The starting design is an antibody Fv directed at a Veg family protein from Bacillota. All structures and binding outcomes here come from computation rather than measurement.

Target sequence: MGKSNITDIRQHLEGHVGNKVQISANKGRKRIVLQEGVLESTYPCVFMVRVKEDRGSYEHQVTYMYSDVLTEDVVIEFV

Starting design: VH: EVQLVQSGAEVKKPGESLKISCKGSGYRFTFHRIHWVRQAPGQRLEWMGSIYPLTGRPAYNQKFKDRFVFSLDTSVSTAYLQISSLKAEDTAVYYCARTDMASLAYWGQGTTVTVSS VL: DIQMTQSPSSVSASVGDRVTITCSASQGDDGILNWYQQKPGKAPKLLIYHASTLQSGVPSRFSGSGSGTDFTLTISSLQPEDFATYYCQYYASLTATFGGGTKLEIK

Predicted starting complex, target first:
């Protein structure tokens, strides 16, 4: 049952590749990590966001699992 | 352009039920968490809980896990707060609000609920 | 459970005054602190998010600072429209905890 819900999340995201996203990720009991970037790619179990840091002088990819979106350890929002 | 429009004021008797709606427009409803916030007359803002339309999962403040139910109808971009077995202390203004990067950037206009005998 | 202690609970000030409002979180987490203004009969309005970032359309006389457990909202020169109640709000683990509020009144 969780696998079909993961497929639904992936399908929602596939239509938004290239869009600006905001990610709130729970990195344990006491902390939220905020990321802003572009949804770059979707894969069967993960998606990747390209994040710019240092006022755009440095870019890197961050990988997120659809299962973490399903459990809401990762919350994704579009700008 | 982002708007949250709530249903109108309600006057109820103890023991009755009600359902408040919060319709979102101007954004991708599925991807933004909706929070419910209560404010009794003259009192502070009180967080009741939230629901994430993408997963359909509610998260309740422990204080509000009884008699209060969050639900959604994503086909009409609407969140609902249902309150059963109303009590006088449920008299309050109820707000919905949408998150934006872990802040409540957009608020509904509020729904005033009065519970009196 | 994070508890937010907001002080003062009320403040009386004159137009042109500088006003400082503080919030303290009970734990030193990496949560997100936001500030809201609420006028009677109206929904709260986001003023400052992520401790120090000014929301669009909010006058520059509002500023926020702080990190960790201690946060401050400053209004540098009060205007007549600033008399309202102010709330801090701490966001962590998908929960939103409001401070007790600070009522800013005309002196």
């Amino acid at each position: 049952m969780g696998k079909s819900n993961i497929t639904d999340i992936r399908q929602h995201l596939e239509g938004h590749v290239g869009n600006k996203v905001q990610i709130s990720a729970n990195k344990g009991r006491k902390r939220i990590v905020l990321q802003e970037g572009v949804l770059e790619s979707t894969y069967p179990c993960v998606f990747m966001v390209r994040v710019k840091e240092d006022r755009g002088s440095y870019e890197h990819q961050v990988t997120y699992m659809y299962s973490d979106v399903l459990t809401e350890d990762v919350v994704i929002e579009f700008v | 352009e982002v708007q949250l429009v709530q249903s109108g004021a309600e006057v109820k008797k103890p023991g009755e039920s009600l359902k408040i709606s919060c319709k979102g427009s101007g954004y991708r409803f599925t991807f933004h968490r909706i929070h419910w916030v209560r404010q009794a007359p003259g009192q502070r803002l009180e967080w009741m809980g939230s629901i994430y339309p993408l997963t359909g999962r509610p998260a309740y403040n422990q204080k509000f896990k009884d008699r209060f139910v969050f639900s959604l109808d994503t086909s009409v971009s609407t969140a609902y707060l249902q309150i059963s077995s109303l009590k006088a202390e449920d008299t309050a203004v109820y707000y919905c609000a949408r998150t934006d990067m872990a802040s409540l950037a957009y608020w509904g206009q509020g729904t005033t609920v009065t519970v009196s005998s | 459970d994070i508890q937010m202690t907001q002080s003062p609970s009320s403040v009386s000030a004159s137009v042109g005054d500088r006003v400082t409002i503080t919030c303290s979180a009970s734990q030193g987490d990496d949560g997100i602190l936001n500030w809201y203004q609420q006028k009677p009969g109206k929904a709260p309005k986001l003023l400052i998010y992520h401790a120090s970032t000014l929301q669009s359309g909010v006058p520059s006389r509002f500023s926020g600072s702080g990190s960790g457990t201690d946060f401050t909202l400053t209004i540098s020169s009060l205007q007549p429209e600033d008399f309202a109640t102010y709330y801090c709000q701490y966001y962590a683990s998908l929960t939103a905890t409001f401070g007790g509020g600070t009522k800013l009144e005309i002196k």

Binder residues carry H: (heavy) or L: (light) and are numbered sequentially along each chain; target residues have no prefix. CDR-H1 and CDR-H2 cover the target helix bearing I9 and H12, and the stretch from L70 to F78. CDR-H3 reaches strand residues Q22, L34 and E77, while the light chain lies along K30, R31, I32 and L34. Each mutant is compared with the parent, the best design so far.

## H:Y52->R + L:L94->N

H:Y52 packs against E72 and V75 and hydrogen-bonds to the I76 backbone; L:L94 only grazes E72 and V75. In this mutant, the predicted interaction is greatly weakened. No reliable pose emerges; losing the well-connected tyrosine is the likelier cause.

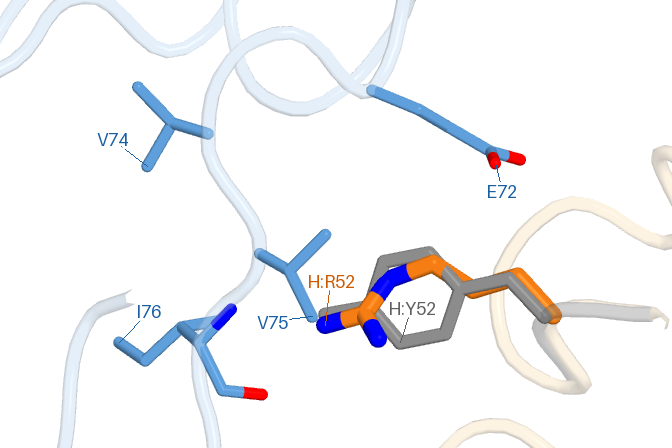
H:Y52->R on the parent's pose near E72, V75 and I76, with the old side chain gray, the new orange and target residues blue. These views use one predicted model apiece and draw its polar contacts as dashes; a bond that most other predictions lack is treated as absent in the text.

## L:I32->N

L:I32 rests on L34. For predicted binding, the substitution is detrimental. Asparagine hardly reaches L34, and H:M101 trades its backbone hydrogen bond to E77 for one to Q22. A polar amide probably suits the leucine surface poorly.

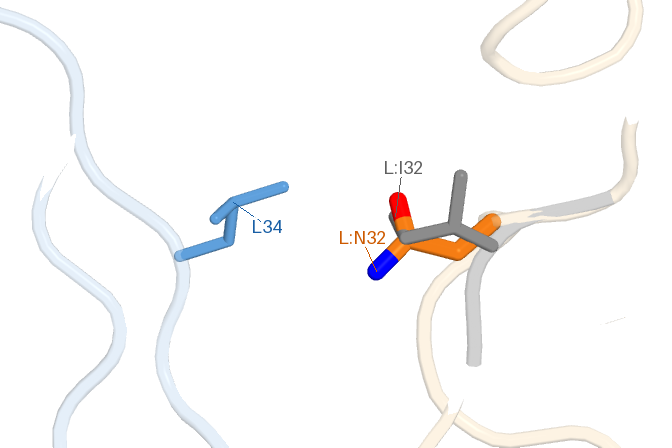
L:I32->N beside L34, with the old binder laid onto the new pose.

## H:L54->P + H:D100->M

H:L54 packs against I9 and H12; H:D100 sits near the like-charged E77. What follows for modelled binding is impairment. The pose is uncertain, but proline may distort CDR-H2, outweighing any relief of charge repulsion.

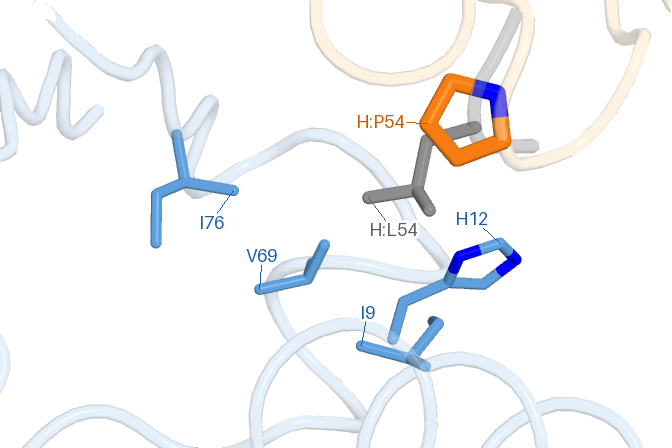
H:L54->P on the parent's pose near I9, H12 and V69.

## H:L54->Y + L:D29->N

H:L54 lies on the helix at I9 and H12, and L:D29 against K30. Predicted affinity is much lower than the parent's. Without a dependable pose, crowding by tyrosine and loss of a negative charge beside K30 are both only possibilities.

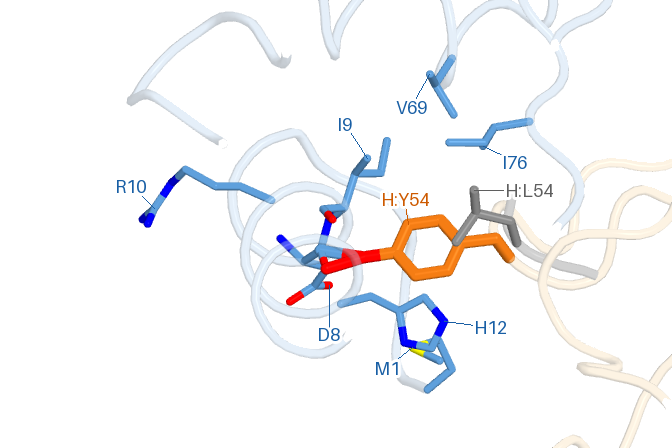
H:L54->Y near I9, H12 and V69.

## H:Y52->N + H:M101->L

H:Y52 spans E72, V75 and I76. H:M101 touches Q22 and L34, and its backbone hydrogen-bonds to E77. The modelled interaction is weakened. The binder docks differently, with H:N52 bonding to E72 and H:L101 against F78, suggesting that at least one original residue helps fix the pose.

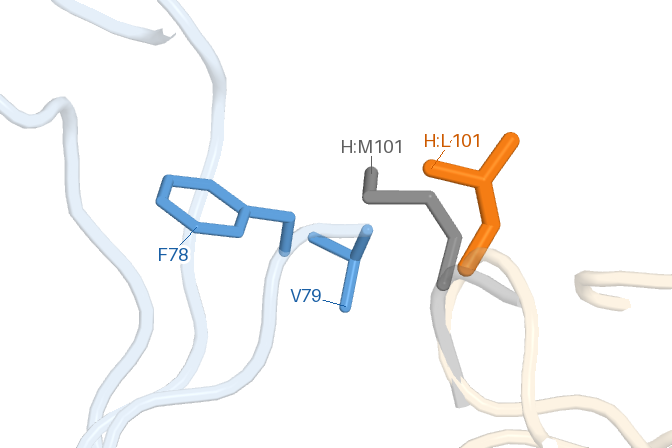
H:M101->L near F78 and V79, with the old binder laid onto the new pose.

## H:T99->S + L:A92->I

H:T99 just brushes E77, as L:A92 does the target's I32. For predicted binding, the pair is beneficial, and this mutant becomes the parent. H:S99 hydrogen-bonds to E77, L:I92 packs along K30 and R31, and L:D30 gains a backbone-to-backbone bond with I32. Both marginal positions now engage the target, so either could explain the gain.

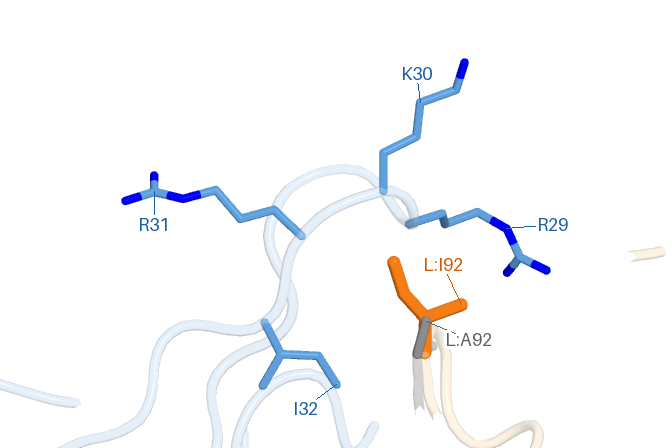
L:A92->I beside R29, K30, R31 and I32.

## H:P53->M + H:G56->I

Neither CDR-H2 residue touches the target consistently. The computed result is a severe impairment of binding. The replacements make no stable contact either, yet H:R28 loses its hold on H16 and F78, and H:T30 leaves H12. Proline and glycine probably shape the loop and so help position neighbouring CDR-H1.

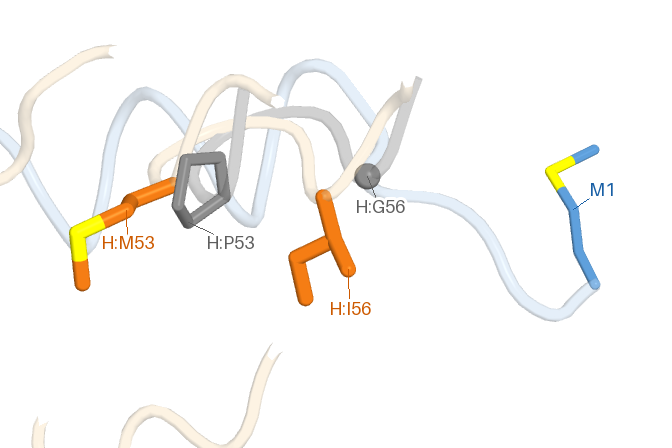
H:P53->M and H:G56->I with target residue M1.

## H:M101->F

H:M101 sits on Q22 and L34, its backbone bonded to E77. Predicted affinity is higher, and the substitution is carried forward. Phenylalanine keeps those contacts and extends to Q35 and E36. Its broad ring likely covers more of the strand surface.

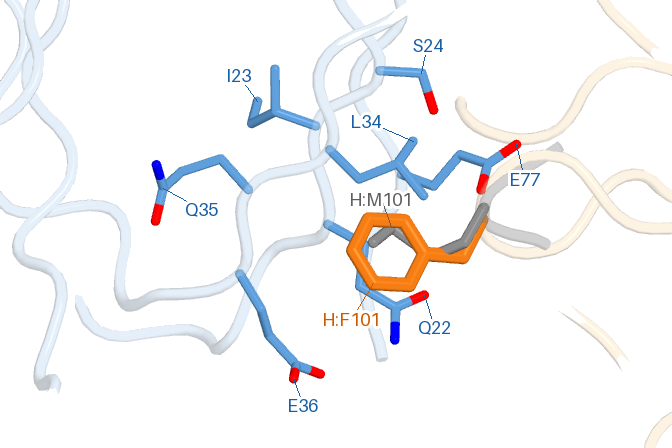
H:M101->F among Q22, L34, Q35, E36 and E77.

## H:F31->R + H:Y52->T

H:F31 nestles among H12, L13, H16 and F78, while H:Y52 covers E72 and V75. The predicted interaction is sharply weakened. No trustworthy pose remains, plausibly because both aromatic anchors give way to polar residues.

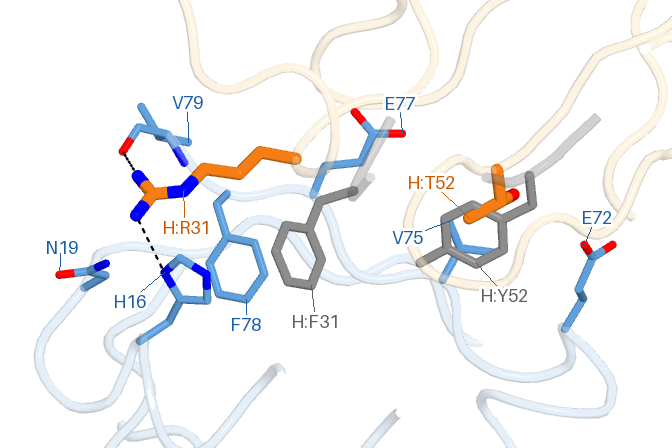
H:F31->R and H:Y52->T near H16, E72, V75 and F78.

## H:Y52->N + L:Y91->H

H:Y52 bridges E72, V75 and I76, and L:Y91 leans on the target's I32. For modelled binding, the pair is strongly detrimental. H:N52 bonds to E72 but gives up V75 and I76, and L:H91 scarcely meets I32. Nearby packing on L13, E72 and E77 also goes. A polar contact apparently cannot make up for the lost ring packing.

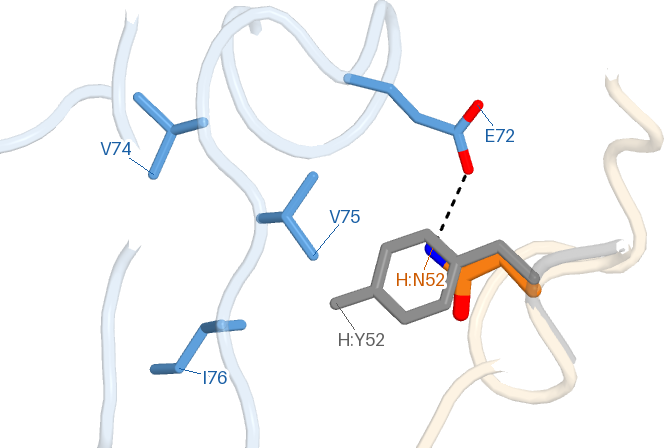
H:Y52->N near E72, V75 and I76.

## H:F31->L + H:R57->W

H:F31 contacts H12, L13, H16 and F78; H:R57 lies against E72 and hydrogen-bonds to the L70 backbone. Impaired binding is predicted. Leucine retains only H16 and F78, and tryptophan touches G2 instead of arginine's partners. Either loss could be responsible.

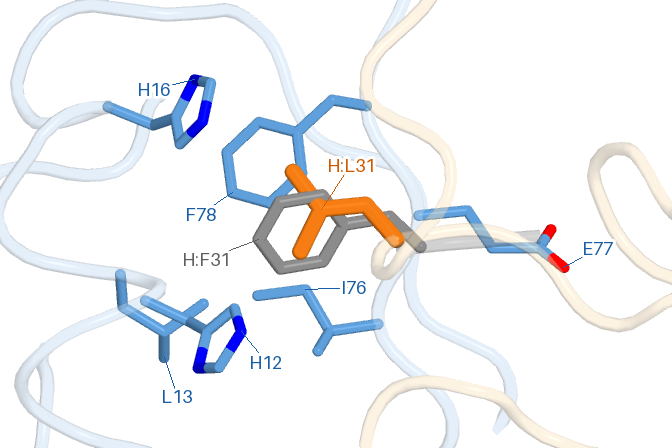
H:F31->L among H12, L13, H16 and F78.

## H:F31->L + L:D30->W

H:F31 occupies the same site, and L:D30 packs on R31 while pairing its backbone with those of K30 and I32. Expected affinity is far below the parent's. Leucine again misses H12 and L13. Tryptophan keeps R31 but loses the backbone pairing, and neighbouring contacts with R29, K30 and R31 disappear, suggesting it unseats this light-chain edge.

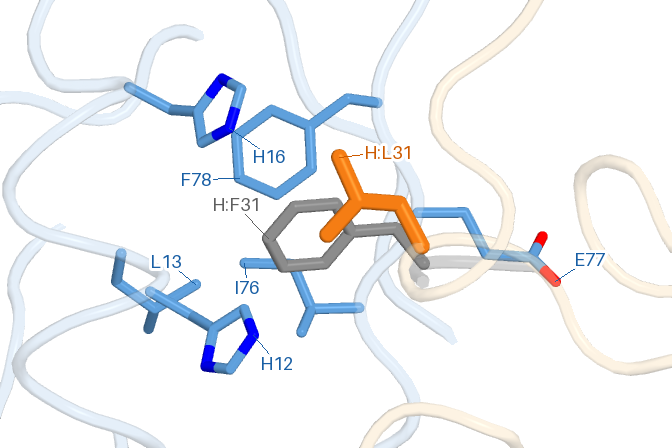
H:F31->L with H12, L13, H16 and F78.

## H:T30->V + H:D100->N

H:T30 touches H12, and H:D100 lies close to E77. The predicted interaction is essentially preserved, and the parent stays. Similarly shaped valine keeps H12, while asparagine only skims Q22 and E77. Removing the like charge brings no evident benefit in this pairing.

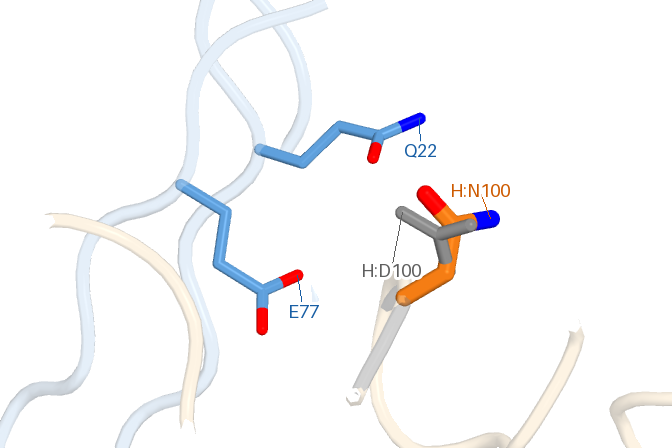
H:D100->N near Q22 and E77.

## H:D100->R + H:F101->I

H:D100 neighbours E77, and H:F101 spreads over Q22, L34, Q35 and E36. For predicted binding, the pair is highly detrimental. Arginine forms no salt bridge with E77. Isoleucine shifts toward I23 and S24, abandoning L34 through E36, and some packing on E72 and K30 is lost too. The branched side chain may seat CDR-H3 poorly, though arginine could share the blame.

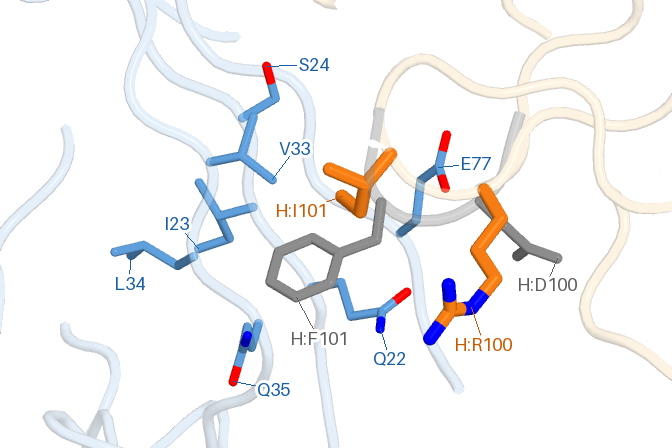
H:D100->R and H:F101->I near Q22, S24, L34 and E77.

## L:I92->L + L:L94->N

L:I92 packs along K30 and R31; L:L94 makes only glancing contact with N26, E72 and V75. Modelled binding is enhanced, and this mutant becomes the parent. L:L92 adds the target's I32, and L:N94 hydrogen-bonds to N26 and the E72 backbone, although L:S93 loses its bond to R29. An amide appears to suit this polar spot, which points to H:Y52->R as the problem in the first mutant. Either substitution here may supply the gain.

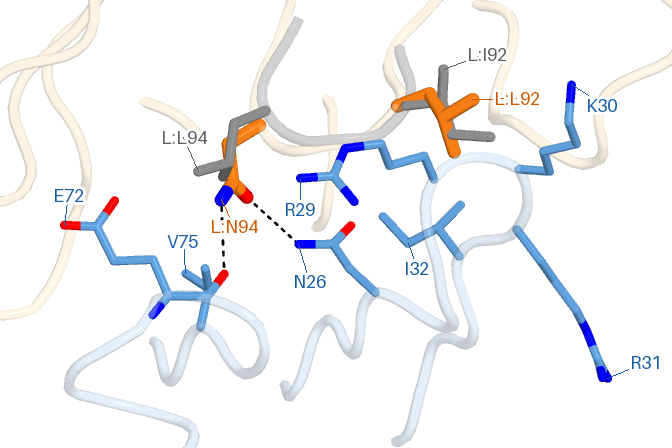
L:I92->L and L:L94->N near N26, K30, R31, I32 and E72.

## H:Y52->E + H:T55->H

H:Y52 and H:T55 both pack against E72; the threonine also hydrogen-bonds to it and touches L70. Predicted affinity is much lower. No pose is reliable. Beyond the loss of the ring, glutamate may be repelled by E72.

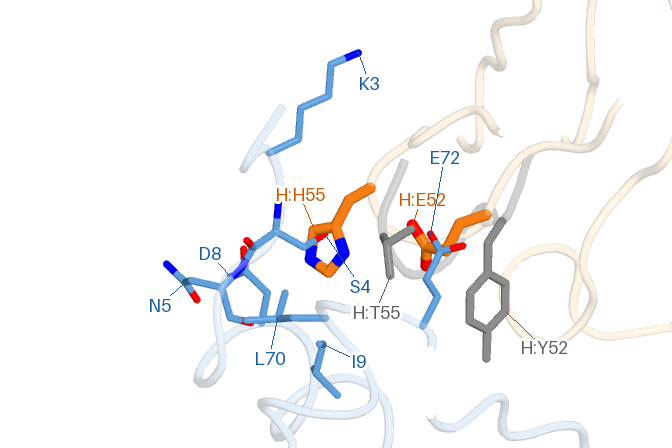
H:Y52->E and H:T55->H on the parent's pose near I9, L70 and E72.

## H:Y52->I + H:S99->Y

H:Y52 holds E72, V75 and the I76 backbone, and H:S99 hydrogen-bonds to E77. The computed interaction is greatly weakened. Isoleucine keeps only E72. H:Y99 bonds to S24 and packs on V75 and E77, but heavy-chain contacts with H16, V69 and the F78 backbone vanish. The relocated bulk probably displaces the neighbouring loops.

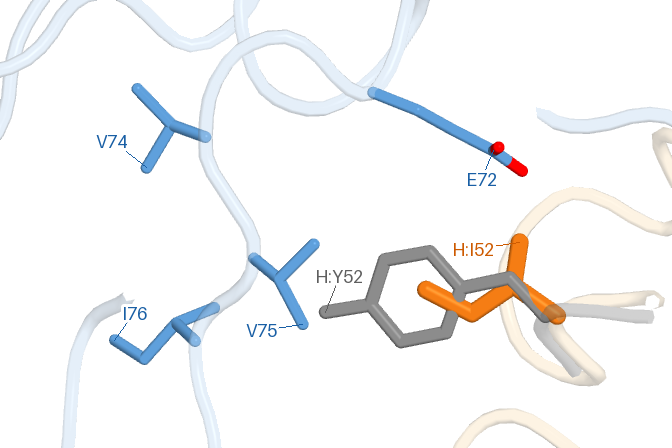
H:Y52->I near E72, V75 and I76.

## H:R33->H + H:F101->M

H:R33 forms a salt bridge with E72, and H:F101 reaches from Q22 to E36. For predicted binding, the pair is roughly neutral, and the parent is kept. Histidine hydrogen-bonds to E72 and packs on V75, methionine retreats from Q35 and E36, and L:N94 loses N26. Since phenylalanine outperformed methionine earlier, histidine may be compensating, but it is not tested alone.

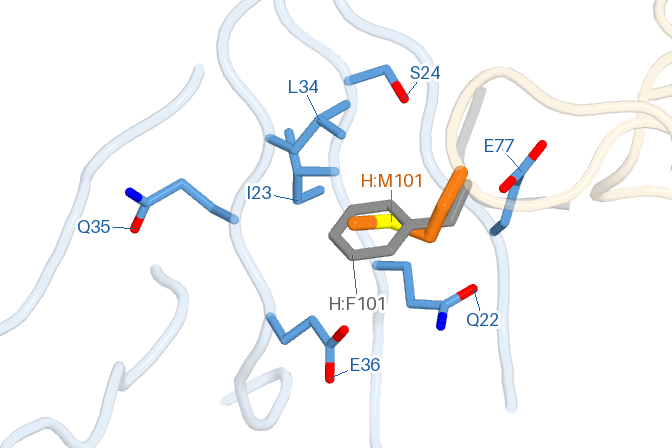
H:F101->M among Q22, L34, Q35, E36 and E77.

## What the target wants

The best design carries H:T99->S + H:M101->F + L:A92->L + L:L94->N. It is predicted to bind far better than the starting design, with a confidently modelled interface.

Final design: VH: EVQLVQSGAEVKKPGESLKISCKGSGYRFTFHRIHWVRQAPGQRLEWMGSIYPLTGRPAYNQKFKDRFVFSLDTSVSTAYLQISSLKAEDTAVYYCARSDFASLAYWGQGTTVTVSS VL: DIQMTQSPSSVSASVGDRVTITCSASQGDDGILNWYQQKPGKAPKLLIYHASTLQSGVPSRFSGSGSGTDFTLTISSLQPEDFATYYCQYYLSNTATFGGGTKLEIK

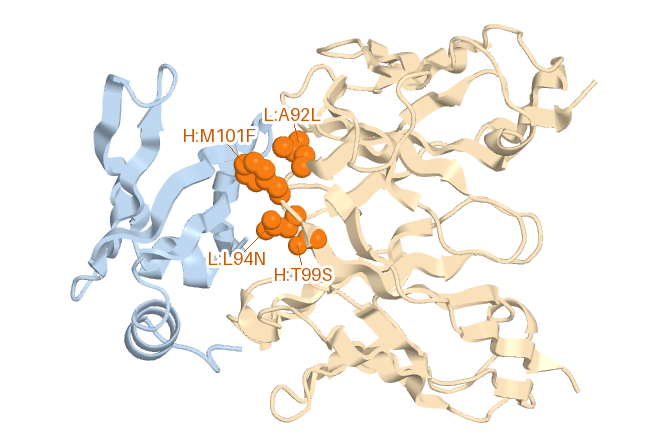
The final complex, with the target pale blue, the binder pale orange and side chains that differ from the start as orange spheres.

The predictions favor aromatic residues at the core: H:F31 among H12, L13, H16 and F78, H:Y52 across E72, V75 and I76, and H:F101 over Q22 and L34 through E36. Every mutant replacing H:F31 or H:Y52 fares worse, though always alongside another substitution. They also favor aliphatic side chains at H:L54 on the helix, L:I32 on L34, and L:L92 along K30 through I32. Only the preferences at H:F101 and L:I32 rest on single substitutions.

Around this core, the models favor small polar partners: H:S99 for E77, H:T55 for E72, and L:N94 for N26 and the E72 backbone, with L:D30 pairing along the target backbone. Charge matching looks less decisive, since mutants lacking the H:R33 salt bridge or the H:D100 repulsion can match their parents.

The predictions argue against shrinking the aromatic anchors, putting a polar residue at L:I32, or adding bulky rings at H:L54, H:R57, H:S99 or L:D30. They also favor leaving H:P53 and H:G56 in place, where loop shape seems to matter without direct contact.